The target is a transcription regulator PadR N-terminal domain-containing protein from Veillonellaceae.

Target sequence: MDELVTKNQWKRLLTATFILELLLESDSYGNKLEKDIHARTKKIYKPNPNELYPVLRLMEERGFVKSQWDSPDKRSKRIYQIMDTGREAYPYMKDKVLEWVERFEKFITAVRDAFSK

Starting nanobody, numbered sequentially along the chain: EVQLVESGGGVVQPGGSLRLSCAASGFSISNYFLYWYRQAAGIERELIARIFTNGNADYVDSVKGRFTISRDNSENTMYLQMNSLRAEDTGLYYCAAFNPLEIQNLDNDYWGQGTLVTVSS

In silico complex, binder last:
Amino acid sequence: MDELVTKNQWKRLLTATFILELLLESDSYGNKLEKDIHARTKKIYKPNPNELYPVLRLMEERGFVKSQWDSPDKRSKRIYQIMDTGREAYPYMKDKVLEWVERFEKFITAVRDAFSK
Amino acid sequence: EVQLVESGGGVVQPGGSLRLSCAASGFSISNYFLYWYRQAAGIERELIARIFTNGNADYVDSVKGRFTISRDNSENTMYLQMNSLRAEDTGLYYCAAFNPLEIQNLDNDYWGQGTLVTVSS
């Protein structure tokens, strides 16, 4: 666990990876991304706005996504679109997520075994 | 040891020019996205220019057409050419580097210590 990401890093990695996965499928906006992550995880995980929007801002600042208002006059939805850099990063991010999941599974198994007798 | 060192800051009259340098050591910039930020007193640090690994660059509107970011991978150095300087360009200028293959740490970049630019009226 000492070599694993912190709780904040894990949430950011997971959220950013889902954002890229969803934006590979179609352009989207923050509220829809929240709902789609929730549905994609069978309603187990839903990033709150205080987690989601800072990740989106950082991803845009780094150049993985870009955004614009759906209308300059109304500003009703901020539409996010994946950039080529985000497309290139997604496979590595997904592999990293799966690597951490495997480590968590091994840890959970070891703890269960230690306490089941 | 990884290090970014800015240079080229100074005092300049409005309308003048400066060229900032960001020299990297301990890593090769060729695989890194590179950024210039500036921070005026009492204001949050803002991204003003970035250059990707393929050499494509973009800018915030307030500097577009006046500032040019460039990279020289053979000298392991990034540059910011600042023309037509204005009083509002006064601030500390920081360079930063981000490895796009280490995206799990979105806010864990390498940073310089900053170089001061003062545009005197």

Every structure and effect on binding here is a computed best guess, and none has been measured.

Trial 1 is Q104->V, in the nanobody's CDR3 loop. With this mutation, the binder is expected to bind less tightly, so the starting design remains the template, the best design so far and the one each new mutation is made on. Q104 only grazes the target's Q9, L13 and K96, yet the valine version has no reliable predicted pose. Such faint contacts do not explain the loss.

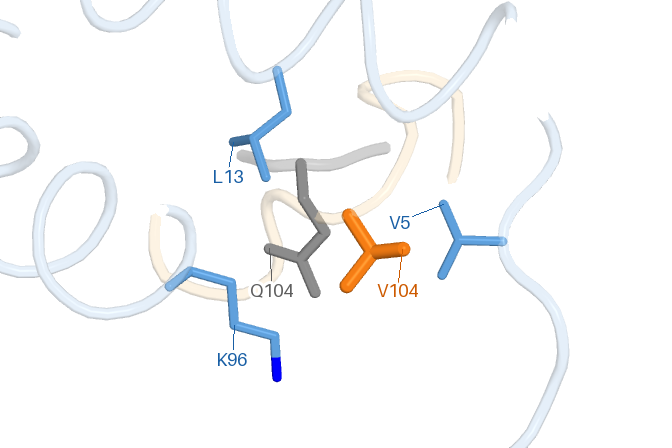
Q104->V near target V5, L13 and K96, with the old side chain in gray, the new one in orange and the target's residues in blue. Dashes in these pictures mark polar contacts in a single prediction; only those that persist from model to model count as bonds in the text.

Trial 2 makes F33->R in CDR1. As a result, predicted affinity falls sharply, and the template is unchanged. F33 rests against the target's F64 and T85, while the arginine variant cannot be placed on the target with confidence. A likely reason is that this partly nonpolar patch suits an aromatic ring and offers little to compensate for burying a charge.

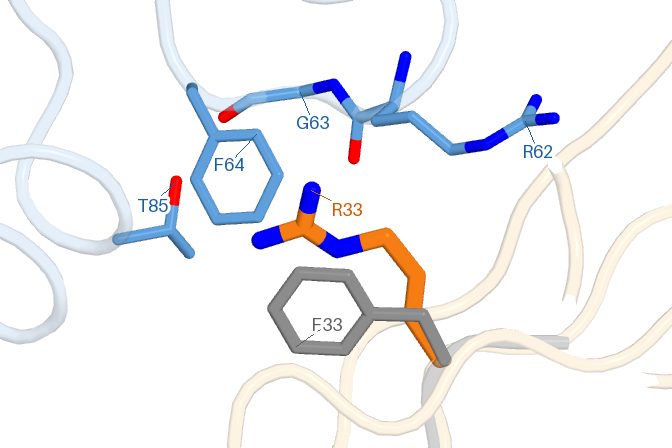
F33->R laid onto the template's pose, with target R62, G63, F64 and T85.

In trial 3, the Q104->P change in CDR3 is predicted to hurt binding and is dropped. Glutamine's light touch on target Q9, L13 and K96 again gives way to an uncertain pose. Proline and valine both restrict the backbone more than glutamine does, so the shape of the loop may be what suffers.

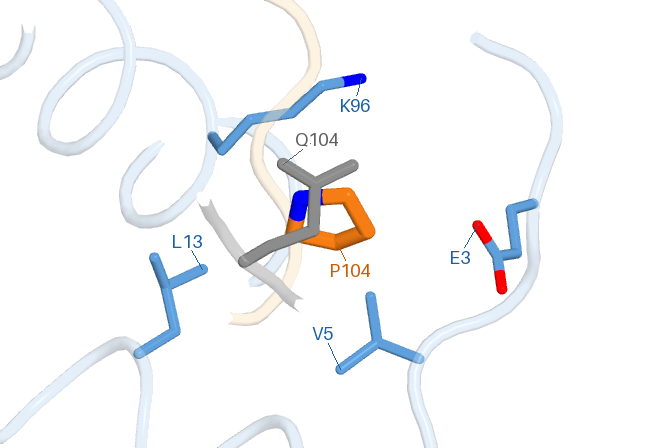
Q104->P beside target E3, V5, L13 and K96.

Trial 4 is Y35->Q in CDR1. Modelled in complex with the target, this variant is seemingly no different as a binder, and the template keeps its tyrosine. Y35 lies against target R62 and hydrogen bonds to its backbone, whereas Q35 finds no lasting partner. The nanobody shifts, losing the contact of its F33 with target F64 and the bonds from its R50 to the backbone of target E60 and E61. New contacts may compensate: binder N31 touches and hydrogen bonds to target Y92, and F33 meets target E88.

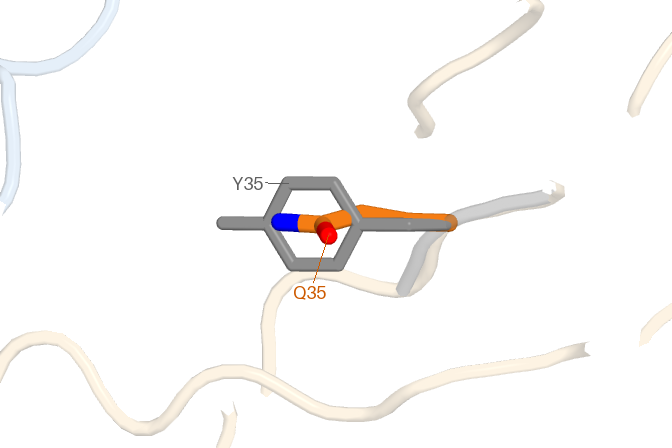
Y35->Q with the old binder laid onto the new pose, and no target residue near enough to draw.

Trial 5 tries R50->K in CDR2. With lysine here, the binder is expected to bind far less tightly, so R50 stays. The arginine hydrogen bonds to the backbone of target E60 and E61, and without it no dependable pose emerges. Since lysine keeps the positive charge, the important feature is probably arginine's flat, forked tip, which can donate hydrogen bonds to neighboring carbonyls at once.

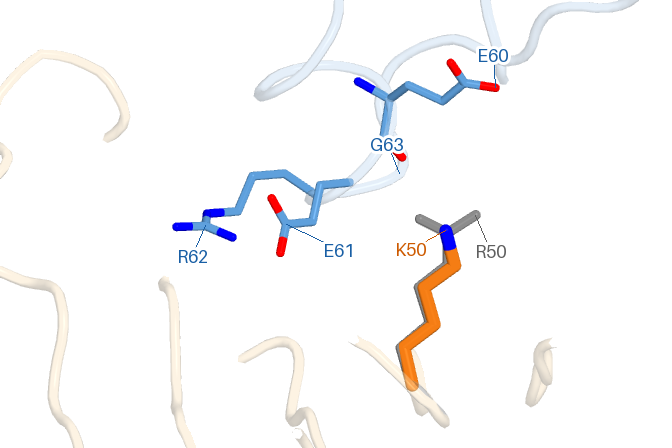
R50->K laid onto the template's pose, alongside target E60, E61, R62 and G63.

Trial 6 makes L101->W in CDR3. As a result, predicted affinity increases greatly, and this variant becomes the template. Leucine touches the target's Y92, while tryptophan spans both Y92 and E88, a turn apart on the same helix. Its broad ring plausibly covers that helical face better.

Other contacts adjust too. Binder N105 settles against target Q9, binder L106 meets target A16, and binder N108 hydrogen bonds to target R62. Meanwhile the binder's F33 and L106 leave target F64, and its D109 loses a salt bridge to R62.

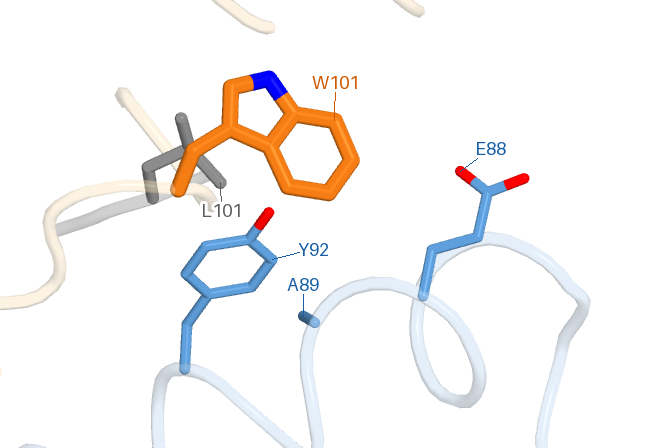
L101->W with target E88, A89 and Y92.

In trial 7, the F52->L change in CDR2 is computed to hurt binding and is not kept. F52 lies across target G63, M83 and T85, but leucine only skims T85. Binder I103 also loses target F64, though binder D107 gains a hydrogen bond to target Q9. Leucine's branched shape may be an awkward fit for this spot.

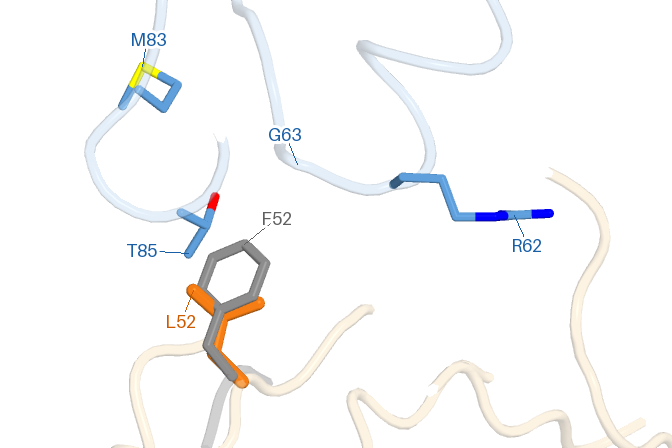
F52->L with target R62, G63, M83 and T85.

Trial 8 repeats Q104->V, now on the template carrying W101. In the modelled complex, it appears to be a much weaker binder, and Q104 is retained. The glutamine makes only glancing contact with the target's L13, K96 and W100, and valine again leaves the pose unresolved. That fits an indirect role in shaping CDR3, although the contacts cannot establish one.

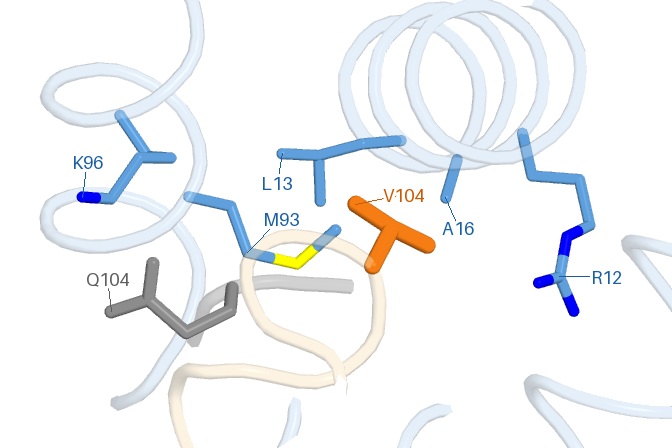
Q104->V laid onto the template's pose, with target R12, L13, A16, M93 and K96.

Trial 9 is Y35->W in CDR1. With this mutation, the binder is expected to bind far less tightly, leaving the template as it is. Tyrosine both leans on target R62 and bonds to its backbone, while tryptophan yields no trustworthy pose. The larger ring lacks the hydroxyl and may also crowd the site, which the slimmer glutamine of trial 4 would be less likely to do.

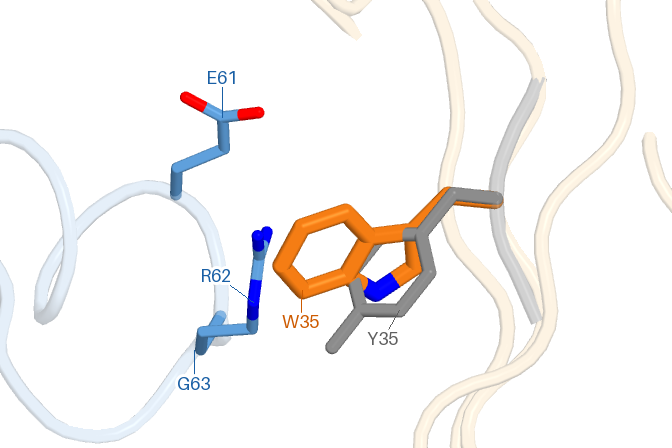
Y35->W laid onto the template's pose, next to target E61, R62 and G63.

Trial 10 makes F52->E in CDR2. Predicted affinity roughly holds, and the template keeps F52. Of the ring's contacts with target G63, M83 and T85, only a brush with T85 remains. Binder R50 gains contact with target R62, but binder Y35 loses its bond to that residue's backbone, and the binder's Y37 and P100 stop packing against target E61 and F64, respectively. The contacts do not explain why glutamate is tolerated when leucine is not, but a ring seems not to be essential here.

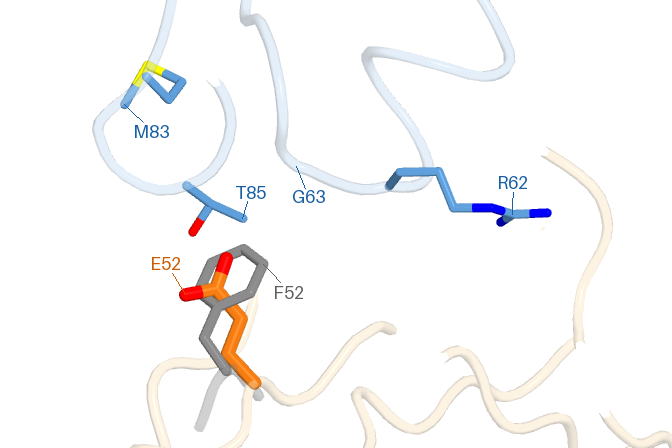
F52->E with target R62, G63, M83 and T85.

Trial 11 combines W101->R and I103->A in CDR3. The double change is predicted to help binding, and both mutations enter the template. Where W101 rests on target E88 and Y92, R101 forms a salt bridge with E88 and both lies along and hydrogen bonds to Y92. Arginine's long stem and charged tip seem well matched to an aromatic ring beside an acid.

Alanine gives up I103's packing against target F64 and M93 and only brushes L13, M93 and K96. Binder L106 picks up target V55 and F64, perhaps using the freed space. Neither mutation is tried alone, so the gain belongs to the pair.

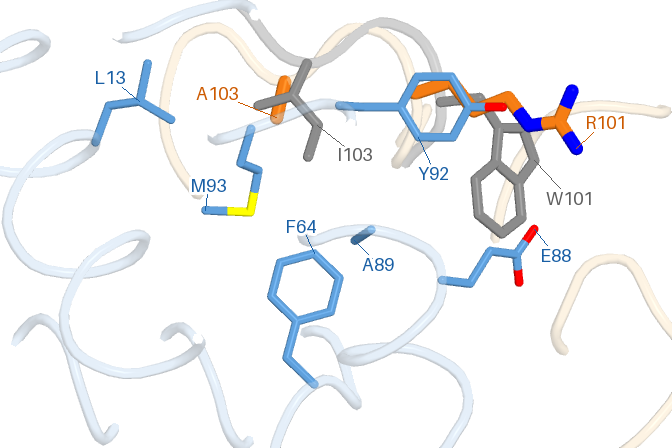
W101->R and I103->A with target L13, F64, E88, A89, Y92 and M93.

Trial 12 is F33->W in CDR1. Modelled with the target, the variant is seemingly a stronger binder, and it becomes the template. By this stage F33 packs only against target T85, whereas tryptophan reaches R62, G63, F64, T85 and A89. Bridging the target's loop and the adjacent helix apparently outweighs the losses: binder R101 gives up its hydrogen bond to target Y92, and binder L106 leaves target R12 and F64.

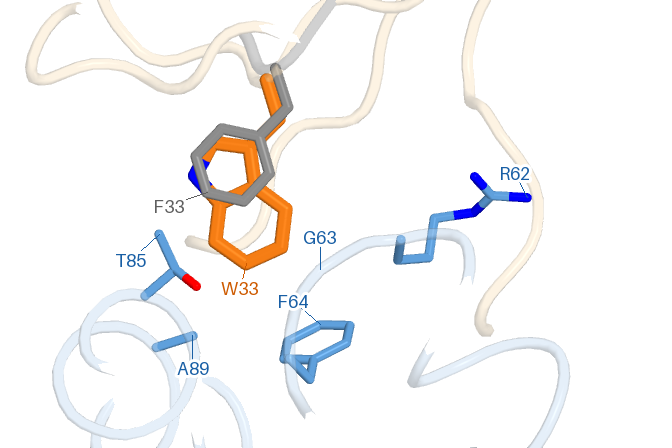
F33->W with target R62, G63, F64, T85 and A89.

Trial 13 tries R50->N in CDR2. With asparagine, the binder is expected to bind far less tightly, and the mutation is set aside. Arginine's bonds to the backbone of target E60 and E61 are replaced by a hydrogen bond to T85 as the nanobody shifts. Its W33 and F52 move onto target E88, and its R45 forms a salt bridge with target E61. But W33 loses target R62 and F64, and binder Y35 loses its bond to the R62 backbone. Together with the lysine result, this suggests that R50 helps position the surrounding interface.

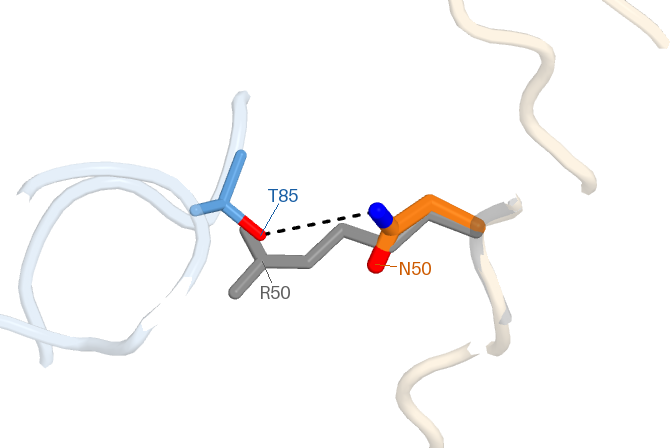
R50->N with the old binder laid onto the new pose, beside target T85.

Trial 14 makes F98->V in CDR3. As a result, computed affinity drops steeply, so F98 stays. Its ring sits against target R62 and F64, and the valine variant has no convincing pose. Valine is probably too short to fill that space, and it offers no flat face to the arginine or the aromatic ring.

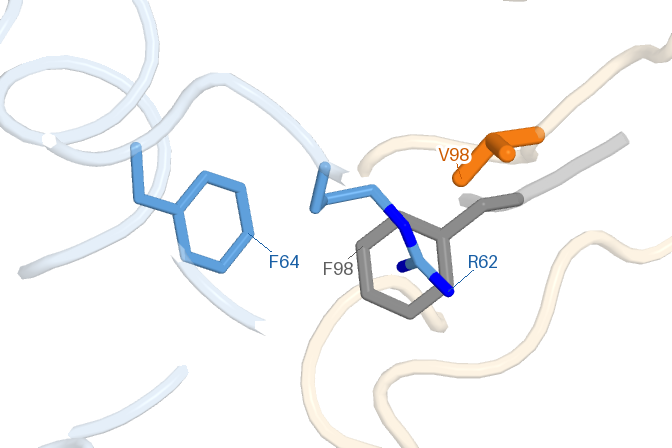
F98->V with target R62 and F64.

Trial 15 revisits F52->L on the current template. The change is predicted to hurt binding badly and is again discarded. Packing against target G63, M83 and T85 dwindles to light touches on T85 and E88. Elsewhere, binder W33 loses target R62, binder R50 loses its bond to the backbone of target E60, and binder L106 loses target V55. This wider disturbance may be why the penalty is larger than in trial 7.

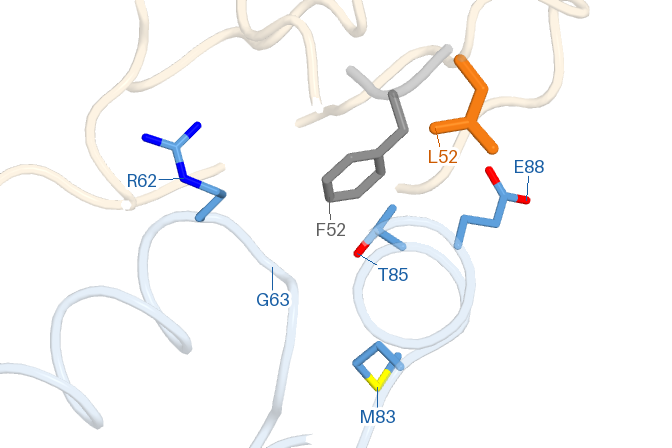
F52->L with target R62, G63, M83, T85 and E88.

Trial 16 pairs A103->F with L106->V in CDR3. As modelled, this variant looks like a much weaker binder, and neither mutation is kept. A103 scarcely reaches target L13 and K96, while F103 presses against R12, A16, L58, M59, F64 and M93. L106 nestles among target A16, V55, L58 and M59 and hydrogen bonds through its own backbone to R62, but V106 meets only R12 and L58.

Binder R101, N105 and D109 regain polar links to target Y92, Q9 and R62, respectively. Against that, binder W33 and N105 lose their packing on target A89 and Q9, and binder N108 loses its bond to R62. The new ring seems to take over much of leucine's site without replacing its contribution, though either mutation could be responsible.

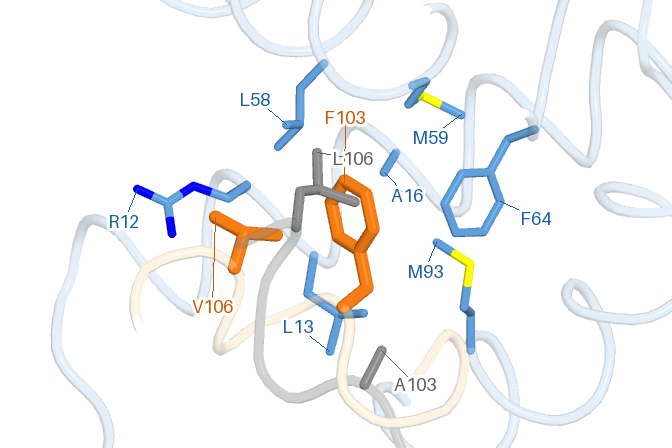
A103->F and L106->V with target R12, L13, A16, L58, M59, F64 and M93.

Trial 17 is Y35->D in CDR1. With aspartate, the binder is expected to bind far less tightly, and Y35 remains. Tyrosine's packing and backbone hydrogen bond at target R62 give way to a complex too uncertain to interpret. Aspartate is short and would bring a negative charge near target E61, which may be why it fares worse than neutral glutamine.

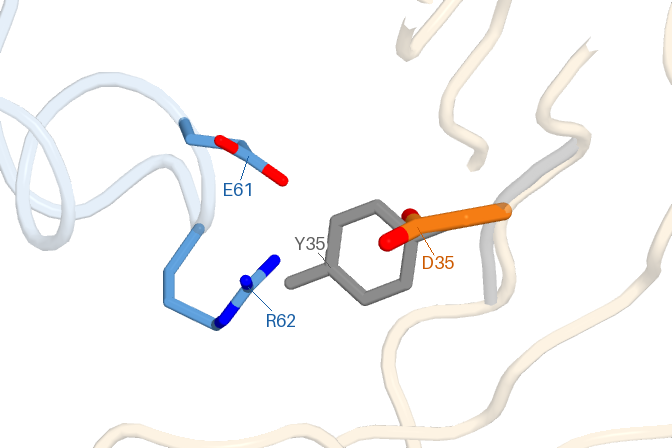
Y35->D laid onto the template's pose, with target E61 and R62.

Trial 18 makes W33->Y in CDR1. As a result, predicted affinity decreases, and the template keeps W33. Tyrosine stays against target T85 and adds a hydrogen bond to E88, but gives up R62, G63, F64 and A89. Binder R101 shows its salt bridge to target E88 again, while binder F52 loses target M83 and binder E102 loses a salt bridge to target K96. The polar gains apparently cannot replace tryptophan's broad coverage.

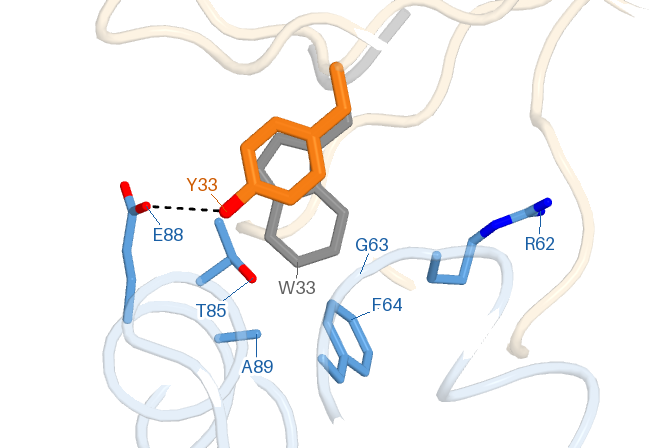
W33->Y with target R62, G63, F64, T85, E88 and A89.

In trial 19, the E102->R change in CDR3 is predicted to be about neutral for binding, so the template stands. E102 forms a salt bridge with target K96, whereas R102 has no consistent partner. The bridge may be worth little, as is common for charge pairs exposed to water.

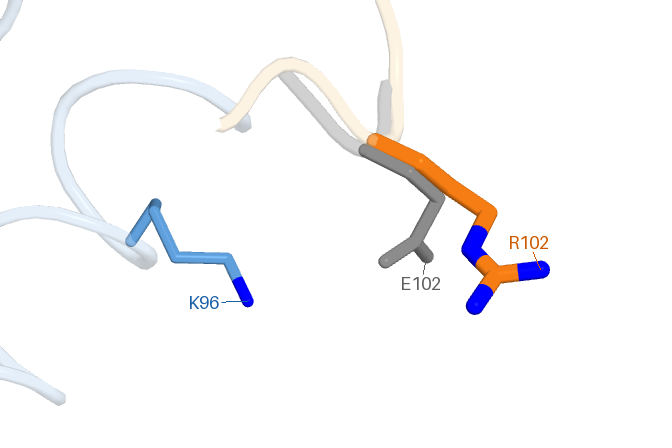
E102->R with target K96.

The best design overall is the one from trial 12, which differs from the start by F33->W, L101->R and I103->A. It is predicted to bind far better than the starting nanobody, and its interface is modelled with confidence.

Final sequence: EVQLVESGGGVVQPGGSLRLSCAASGFSISNYWLYWYRQAAGIERELIARIFTNGNADYVDSVKGRFTISRDNSENTMYLQMNSLRAEDTGLYYCAAFNPREAQNLDNDYWGQGTLVTVSS

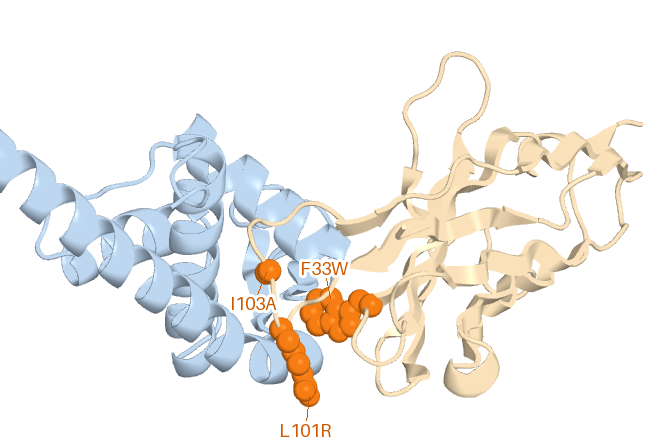
The whole final complex, with the target in pale blue, the binder in pale orange and the side chains that differ from the start as orange spheres.

The predictions favor a binder that surrounds the target's E60 to F64 stretch, where a helix runs into a loop. On the nanobody, that means arginine at 50 and tyrosine at 35 to hydrogen bond to the target's backbone, and phenylalanine at 98 against target R62 and F64. Tryptophan is the preferred residue at 33, where it reaches from that loop to target T85 and A89. Phenylalanine at 52 covers target G63, M83 and T85, although glutamate does about as well on the template where it is tried. The binder's Y37, L47 and N108 add contacts around target E61 and R62, but no trial tests them.

Along the neighboring helices, the predictions favor a large side chain at binder position 101, facing target E88 and Y92: tryptophan, or better still arginine together with alanine at 103. Leucine at 106 fills the nonpolar patch of target A16, V55, L58 and M59. Glutamine at 104 is worth keeping despite its sparse contacts, while position 102 tolerates a charge reversal.

The binder substitutions to avoid, on these predictions, are lysine or asparagine at 50, tryptophan or aspartate at 35, valine at 98, leucine at 52, valine or proline at 104, and phenylalanine at 103 combined with valine at 106. At 33, arginine is strongly disfavored and tyrosine falls short of tryptophan. Glutamine at 35 breaks even, but with the nanobody sitting differently on the target.